Mutating a nanobody against a Streptococcus sanguinis NTP pyrophosphohydrolase

The target is an NTP pyrophosphohydrolase from Streptococcus sanguinis, or possibly one domain of it: MTVKLISHTLIEKEGKYLLIKRSKIKRGLPNVYPSYWDIPGGSVEENELPREAALREAMEEVNQKILIDKIIHEDSQFDASKDTVFTRLVYAGRITEQRDIILVP

The starting nanobody, numbered sequentially along its chain, is: QVQLVESGGGLVQAGGSLRLSCAASGRTSSILIIGWFRQAPGKERDIVAAIFLLVGRTYYADSVKGRFTISRDNAKNTVYLQMNSLKPEDTAVYYCNALAFGPSSSGRYNSWGQGTQVTVSS

All structures and binding effects here are inferred by computation, not observed in experiments.

The first variant makes two mutations in the nanobody's CDR3, L99->Y and S106->P. In the starting design, our initial reference, L99 rests against target D38 and S106 grazes target R88. The variant is expected to be a stronger binder and becomes the reference. Y99 lies against target W37, D38 and I39 and hydrogen bonds to D38, while the P106 backbone hydrogen bonds to R88. The broad ring probably covers this patch better than leucine, and proline may steady the loop, but their contributions cannot be separated.

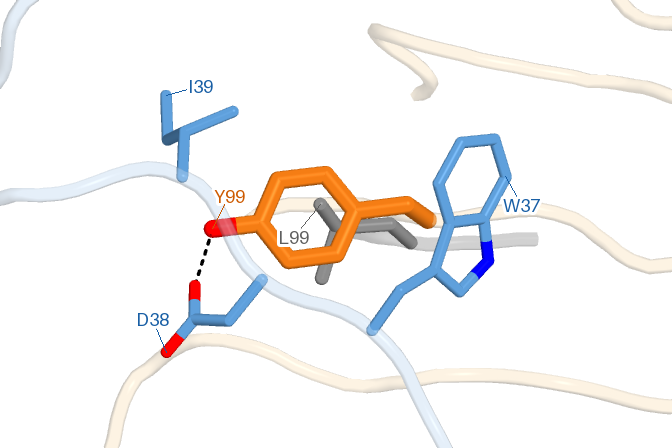
L99->Y beside target W37, D38 and I39, with the old side chain in gray, the new one in orange and target residues in blue. In every panel, a dashed line is a polar contact in that particular model; the text goes by what most predictions agree on, which may be fewer bonds.

Next come G102->K and R108->W, also in CDR3. G102 only brushes target Q77. R108 forms a salt bridge with target D38 and a hydrogen bond with H8, though it sits near the target's positive R22 and R88. Predicted affinity is lower, so the reference stays. The pose shifts, with W108 against target W37 and D38 and the K102 backbone bonding to R88. Tryptophan keeps a hydrogen bond to D38 but cannot pair with its charge, which may explain part of the loss.

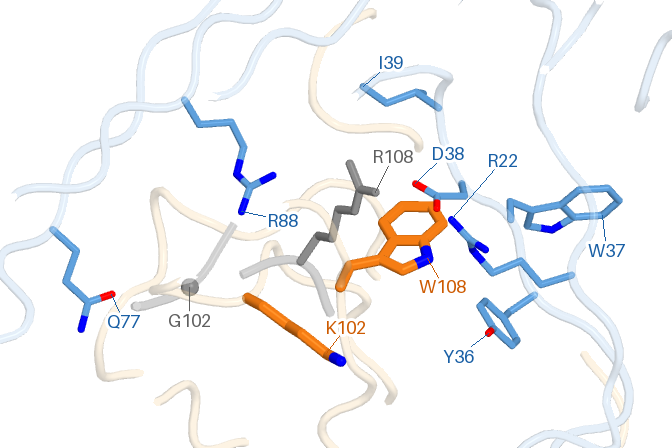
R108->W and G102->K, with target residues including W37, D38, Q77 and R88.

Another variant combines R27->E in CDR1 with F101->L in CDR3. R27 hydrogen bonds to target Q77, and F101 nestles among target H8, D75, R88 and V90. This pair ranks worse and is dropped. E27 has no lasting contact, and L101 reaches only R88. The shorter leucine may fill the site less well, or the new negative charge may be unwelcome in a region that includes target D75.

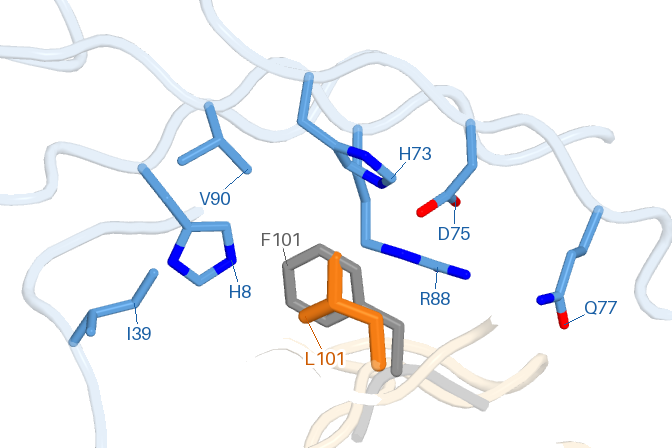
F101->L, with target residues including H8, D75, R88 and V90.

Y59->N in CDR2 is tried with G102->I. Y59 has no stable contact with the target, and G102 skims target Q77. Together they are predicted to boost binding, and both enter the reference. N59 hydrogen bonds to the backbone of target G15 and Y17 and leans on K16, while nanobody framework residue D62 gains a salt bridge to K16. I102 still hardly meets the target. A small amide suits an exposed loop backbone, so N59 is the more visible explanation, although neither mutation is tested alone.

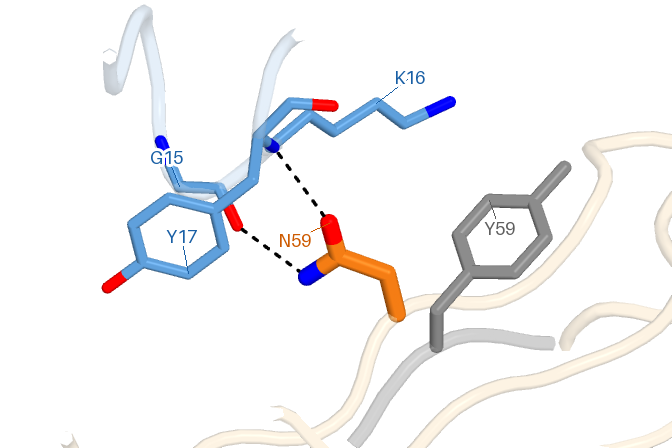
Y59->N beside target G15, K16 and Y17.

At the end of CDR3, the next mutations are Y109->R and N110->H. Y109 makes no persistent contact, whereas N110 sits against target Y36 and W37 and hydrogen bonds to the W37 backbone. The result is expected to be a weaker binder, leaving the reference in place. H110 keeps those contacts and R109 finds none, so the mutated positions do not explain the decline. Farther along the loop, nanobody P106 loses its backbone bond to target R88 and nanobody R108 leaves target H8.

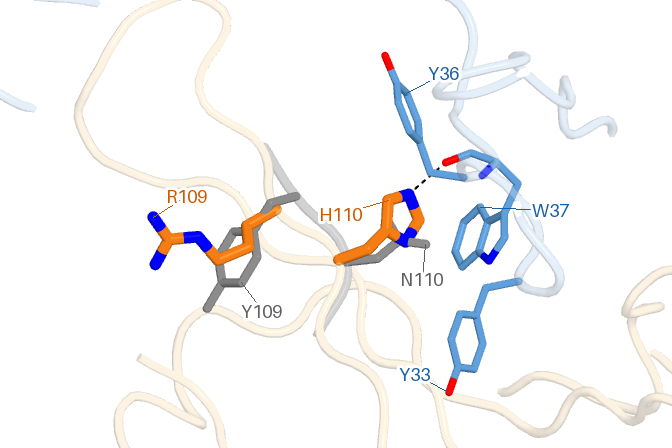
N110->H and Y109->R, with target Y33, Y36 and W37.

F101->Y adds just a hydroxyl to a ring that, in the current reference, touches target H8, H73, D75, R88 and V90. This mutation is predicted to diminish binding and is not kept. Y101 retains only R88, and the bond from nanobody P106 to R88 disappears. The site may lack room for the hydroxyl, or a partner to compensate for burying it.

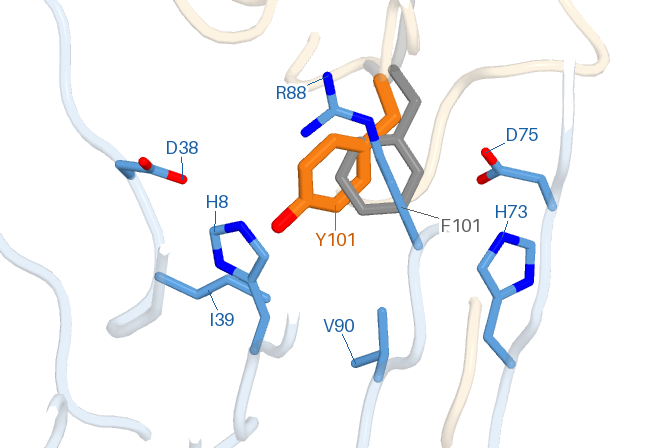
F101->Y, with target residues including H8, H73, D75, R88 and V90.

Y99->F and F101->L now alter both aromatic residues. Y99 covers target W37, D38 and I39 and hydrogen bonds to D38, while F101 occupies the site around target H8 and V90. Predicted affinity is about the same, and the reference is unchanged. F99 keeps the same neighbors without the hydrogen bond, suggesting that the ring matters more than the hydroxyl. L101 again touches only R88, but the pose shifts and nanobody S105, P106 and R108 gain contacts with target R88, I6 and G41, respectively. These may compensate, so leucine at 101 is not always costly.

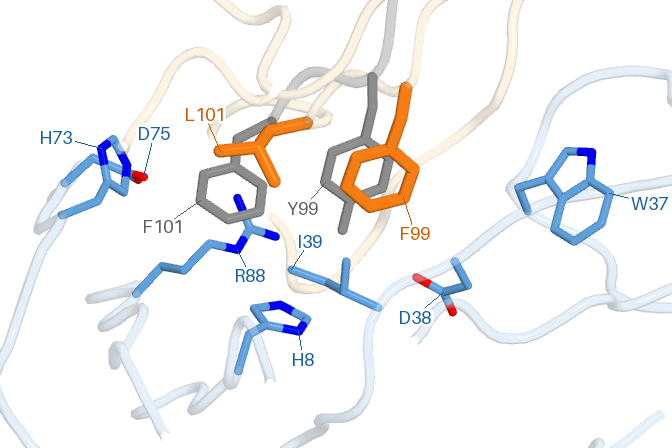
F101->L and Y99->F, with target residues including H8, W37, D38, I39 and R88.

Y99->D replaces the ring lying over target W37, D38 and I39 with a short acid. The variant ranks far worse and is discarded. D99 loses those contacts and puts a negative charge near target D38. The pose moves, and nanobody F101 lets go of target V90. Lost surface contact and charge repulsion probably both contribute.

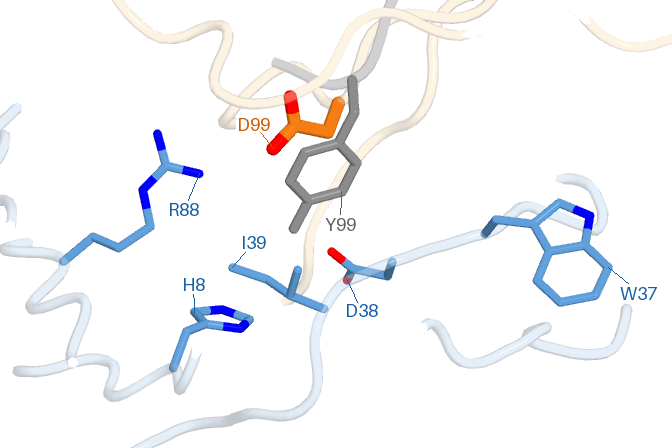
Y99->D, with target H8, W37, D38, I39 and R88.

The following variant pairs R57->T in CDR2 with G107->V in CDR3. R57 lies along target Y17, and G107 has only a glancing contact with target R88. There is little change in predicted affinity, and neither mutation is carried forward. T57 hydrogen bonds to Y17, while V107 remains marginal. Nanobody N59 loses its contact with target K16 and its bond to the Y17 backbone, so the gains and losses may roughly cancel.

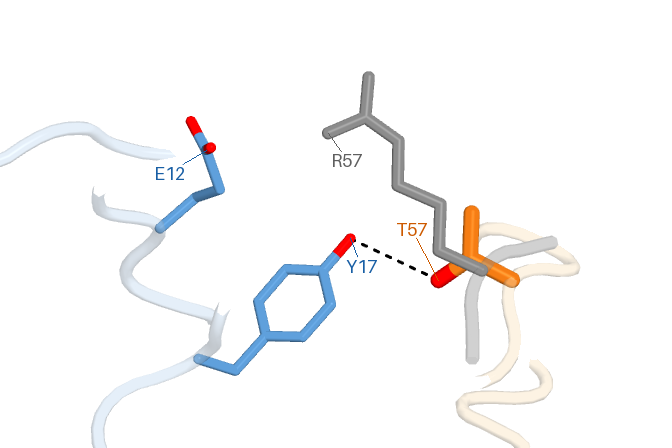
R57->T beside target E12 and Y17.

Y99->K is then combined with F101->Y. The original rings contact the target's W37 to I39 stretch and its H8, R88 and V90 site, respectively. This variant is expected to be a much weaker binder, and the reference stands. No reliable bound arrangement emerges, so its contacts cannot be interpreted. F101->Y already ranks worse alone, and removing the ring at 99 plausibly adds to the damage.

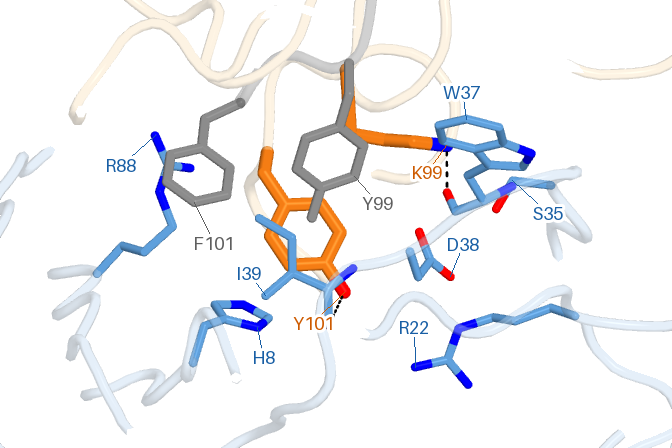
F101->Y and Y99->K, with target residues including H8, W37, D38, I39 and R88.

Y99->N puts a small, neutral amide where tyrosine covers target W37, D38 and I39 and bonds to D38. Predicted affinity is far lower, and tyrosine stays. In a shifted pose, N99 hydrogen bonds to both D38 and the W37 backbone but loses the ring's broad contact. With no charge repulsion at 99 to blame, this suggests that hydrogen bonds cannot substitute for a large side chain covering the patch.

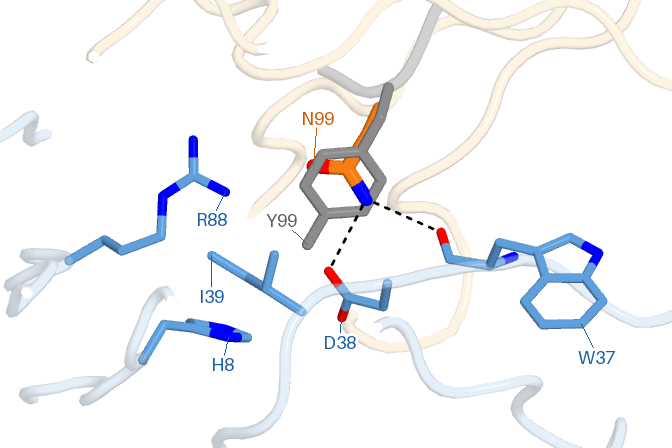
Y99->N, with target H8, W37, D38, I39 and R88.

Two more CDR3 mutations follow, P103->H and N110->L. P103 rests on target Q77, and N110 contacts target Y36 and W37, including the W37 backbone. The combination is predicted to diminish binding sharply and is set aside. H103 stays against Q77 and uses its backbone to bond to target Q77 and R88, but L110 makes no lasting contact. The salt bridge from nanobody E44 to target K21 also goes. Losing the hold at 110 is a plausible cause, though histidine may share responsibility.

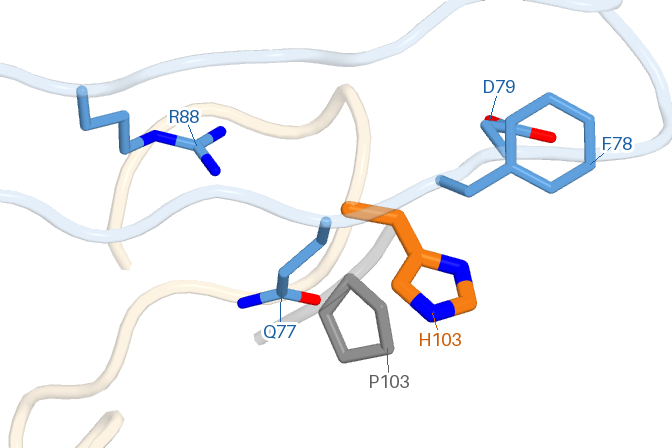
P103->H, with target Q77, F78, D79 and R88.

P103->I changes the proline beside target Q77 on its own. It ranks about level with the reference, which is retained. I103 touches target Q77 and D79 and makes a backbone hydrogen bond to Q77, while nanobody P106 loses its bond to target R88. Proline seems dispensable here, and the trade may be why isoleucine brings no net benefit.

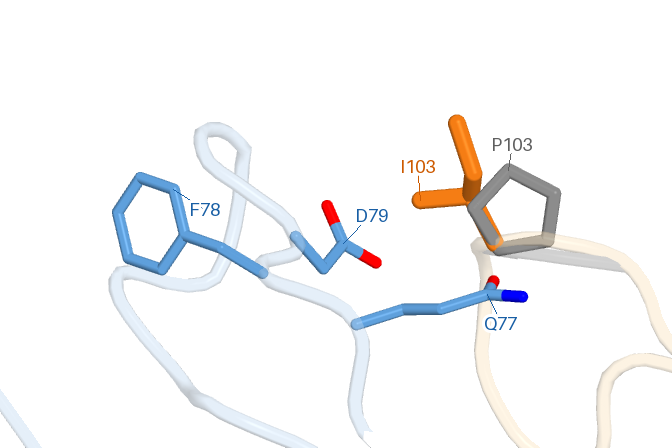
P103->I beside target Q77, F78 and D79.

N110->V tests the asparagine that sits against target Y36 and W37 and bonds to the W37 backbone. Predicted affinity falls, so the mutation is not adopted. V110 touches target S35 instead, and nanobody framework residue W112 loses contact with W37. Like leucine, valine gives up the backbone bond. Since the histidine variant keeps that bond and also ranks worse, asparagine's compact shape may matter along with its polarity.

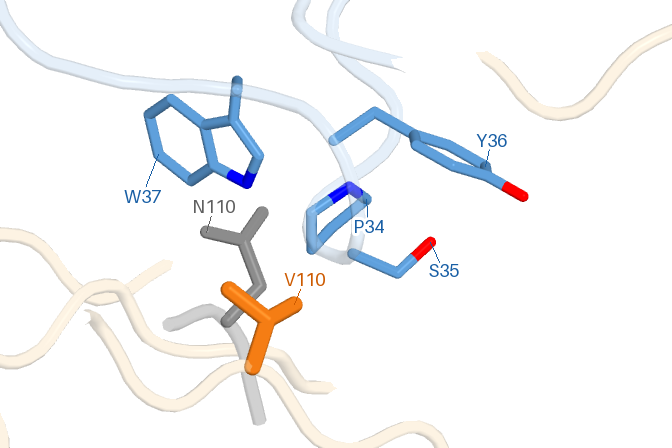
N110->V, with target P34, S35, Y36 and W37.

Y99->K returns, this time with I102->Y. Y99 spans target W37, D38 and I39, while I102 just reaches target Q77. The variant ranks much worse, and the reference holds. K99 touches W37 and D38 and bonds to the W37 backbone, but forms no salt bridge with D38. The Y102 backbone bonds to target R88. As the pose shifts, nanobody N59 loses its bonds to the target backbone and nanobody E44 parts from target K21. Although Y102 could contribute, the result fits the idea that a flexible, charged chain is a poor replacement for the ring at 99.

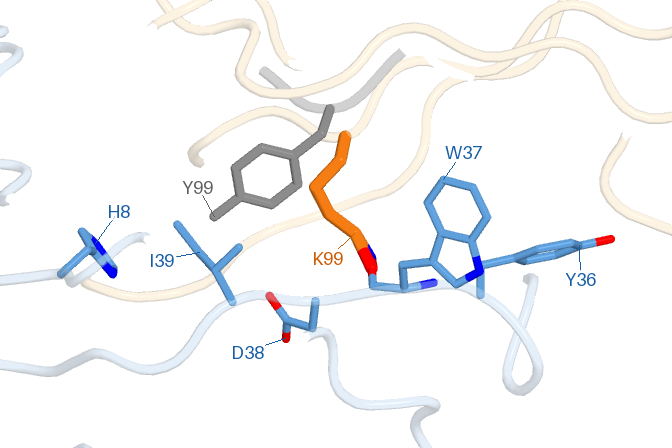
Y99->K, with target H8, Y36, W37, D38 and I39.

S104->Y enlarges a CDR3 residue that makes only faint contact with target D79. It is expected to be a stronger binder and becomes the reference. Y104 lies along target Q77, F78 and D79, and its backbone hydrogen bonds to Q77. Nanobody I102 and S105 gain backbone bonds to target R88, and nanobody P106 reaches target I6. The ring probably covers surface that serine leaves unused, helping the loop settle around R88.

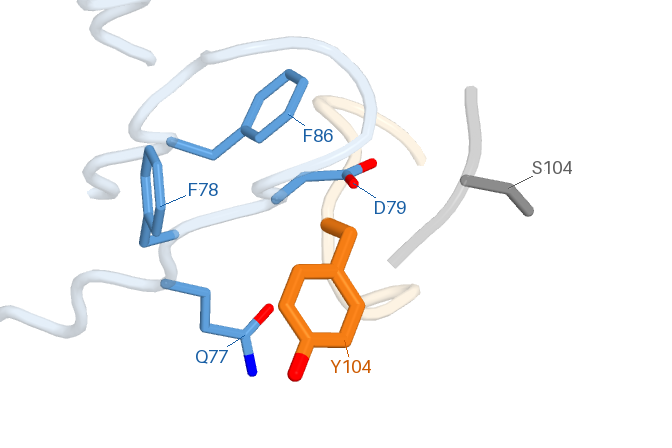
S104->Y, with the old binder laid onto the new pose, beside target Q77, F78, D79 and F86.

This last variant is the best of the run. It carries Y59->N, L99->Y, G102->I, S104->Y and S106->P, ranks far better than the starting design, and has a confidently predicted interface.

Its sequence is: QVQLVESGGGLVQAGGSLRLSCAASGRTSSILIIGWFRQAPGKERDIVAAIFLLVGRTNYADSVKGRFTISRDNAKNTVYLQMNSLKPEDTAVYYCNAYAFIPYSPGRYNSWGQGTQVTVSS

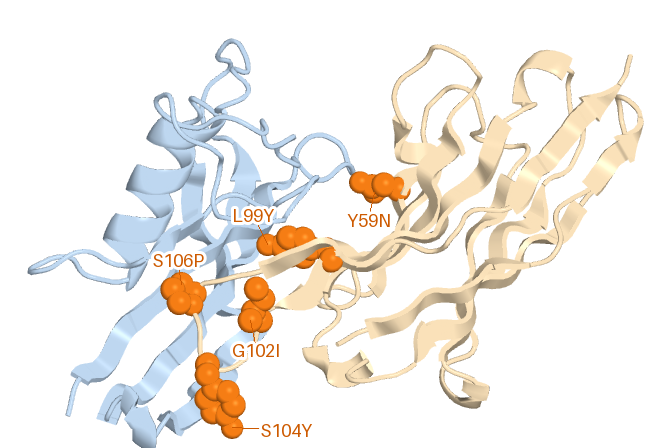
The final complex, with the target in pale blue, the binder in pale orange and side chains that differ from the start as orange spheres.

For this target, the predictions favor an interface led by CDR3. They call for an aromatic ring at nanobody position 99 over target W37, D38 and I39, and tyrosine at 104 along target Q77 to D79. At 101, phenylalanine is the best-supported choice for target H8, R88 and V90, with leucine tolerated in one combination. They also favor keeping N110 against the target's W37 backbone and, less certainly, R108 paired with target D38. The nanobody backbone at 102 and 105 to 107 holds target R88.

In CDR2, the favored design uses N59 to hydrogen bond to the target's G15 to Y17 loop. Hydrophobic F52, L54 and V55 cover the surface around target L10, Y17 and I72, though these nanobody positions are never varied. The predictions argue against short polar or charged side chains at 99, tyrosine at 101, and aliphatic replacements at 110. Positions 57, 103 and 107 appear more forgiving.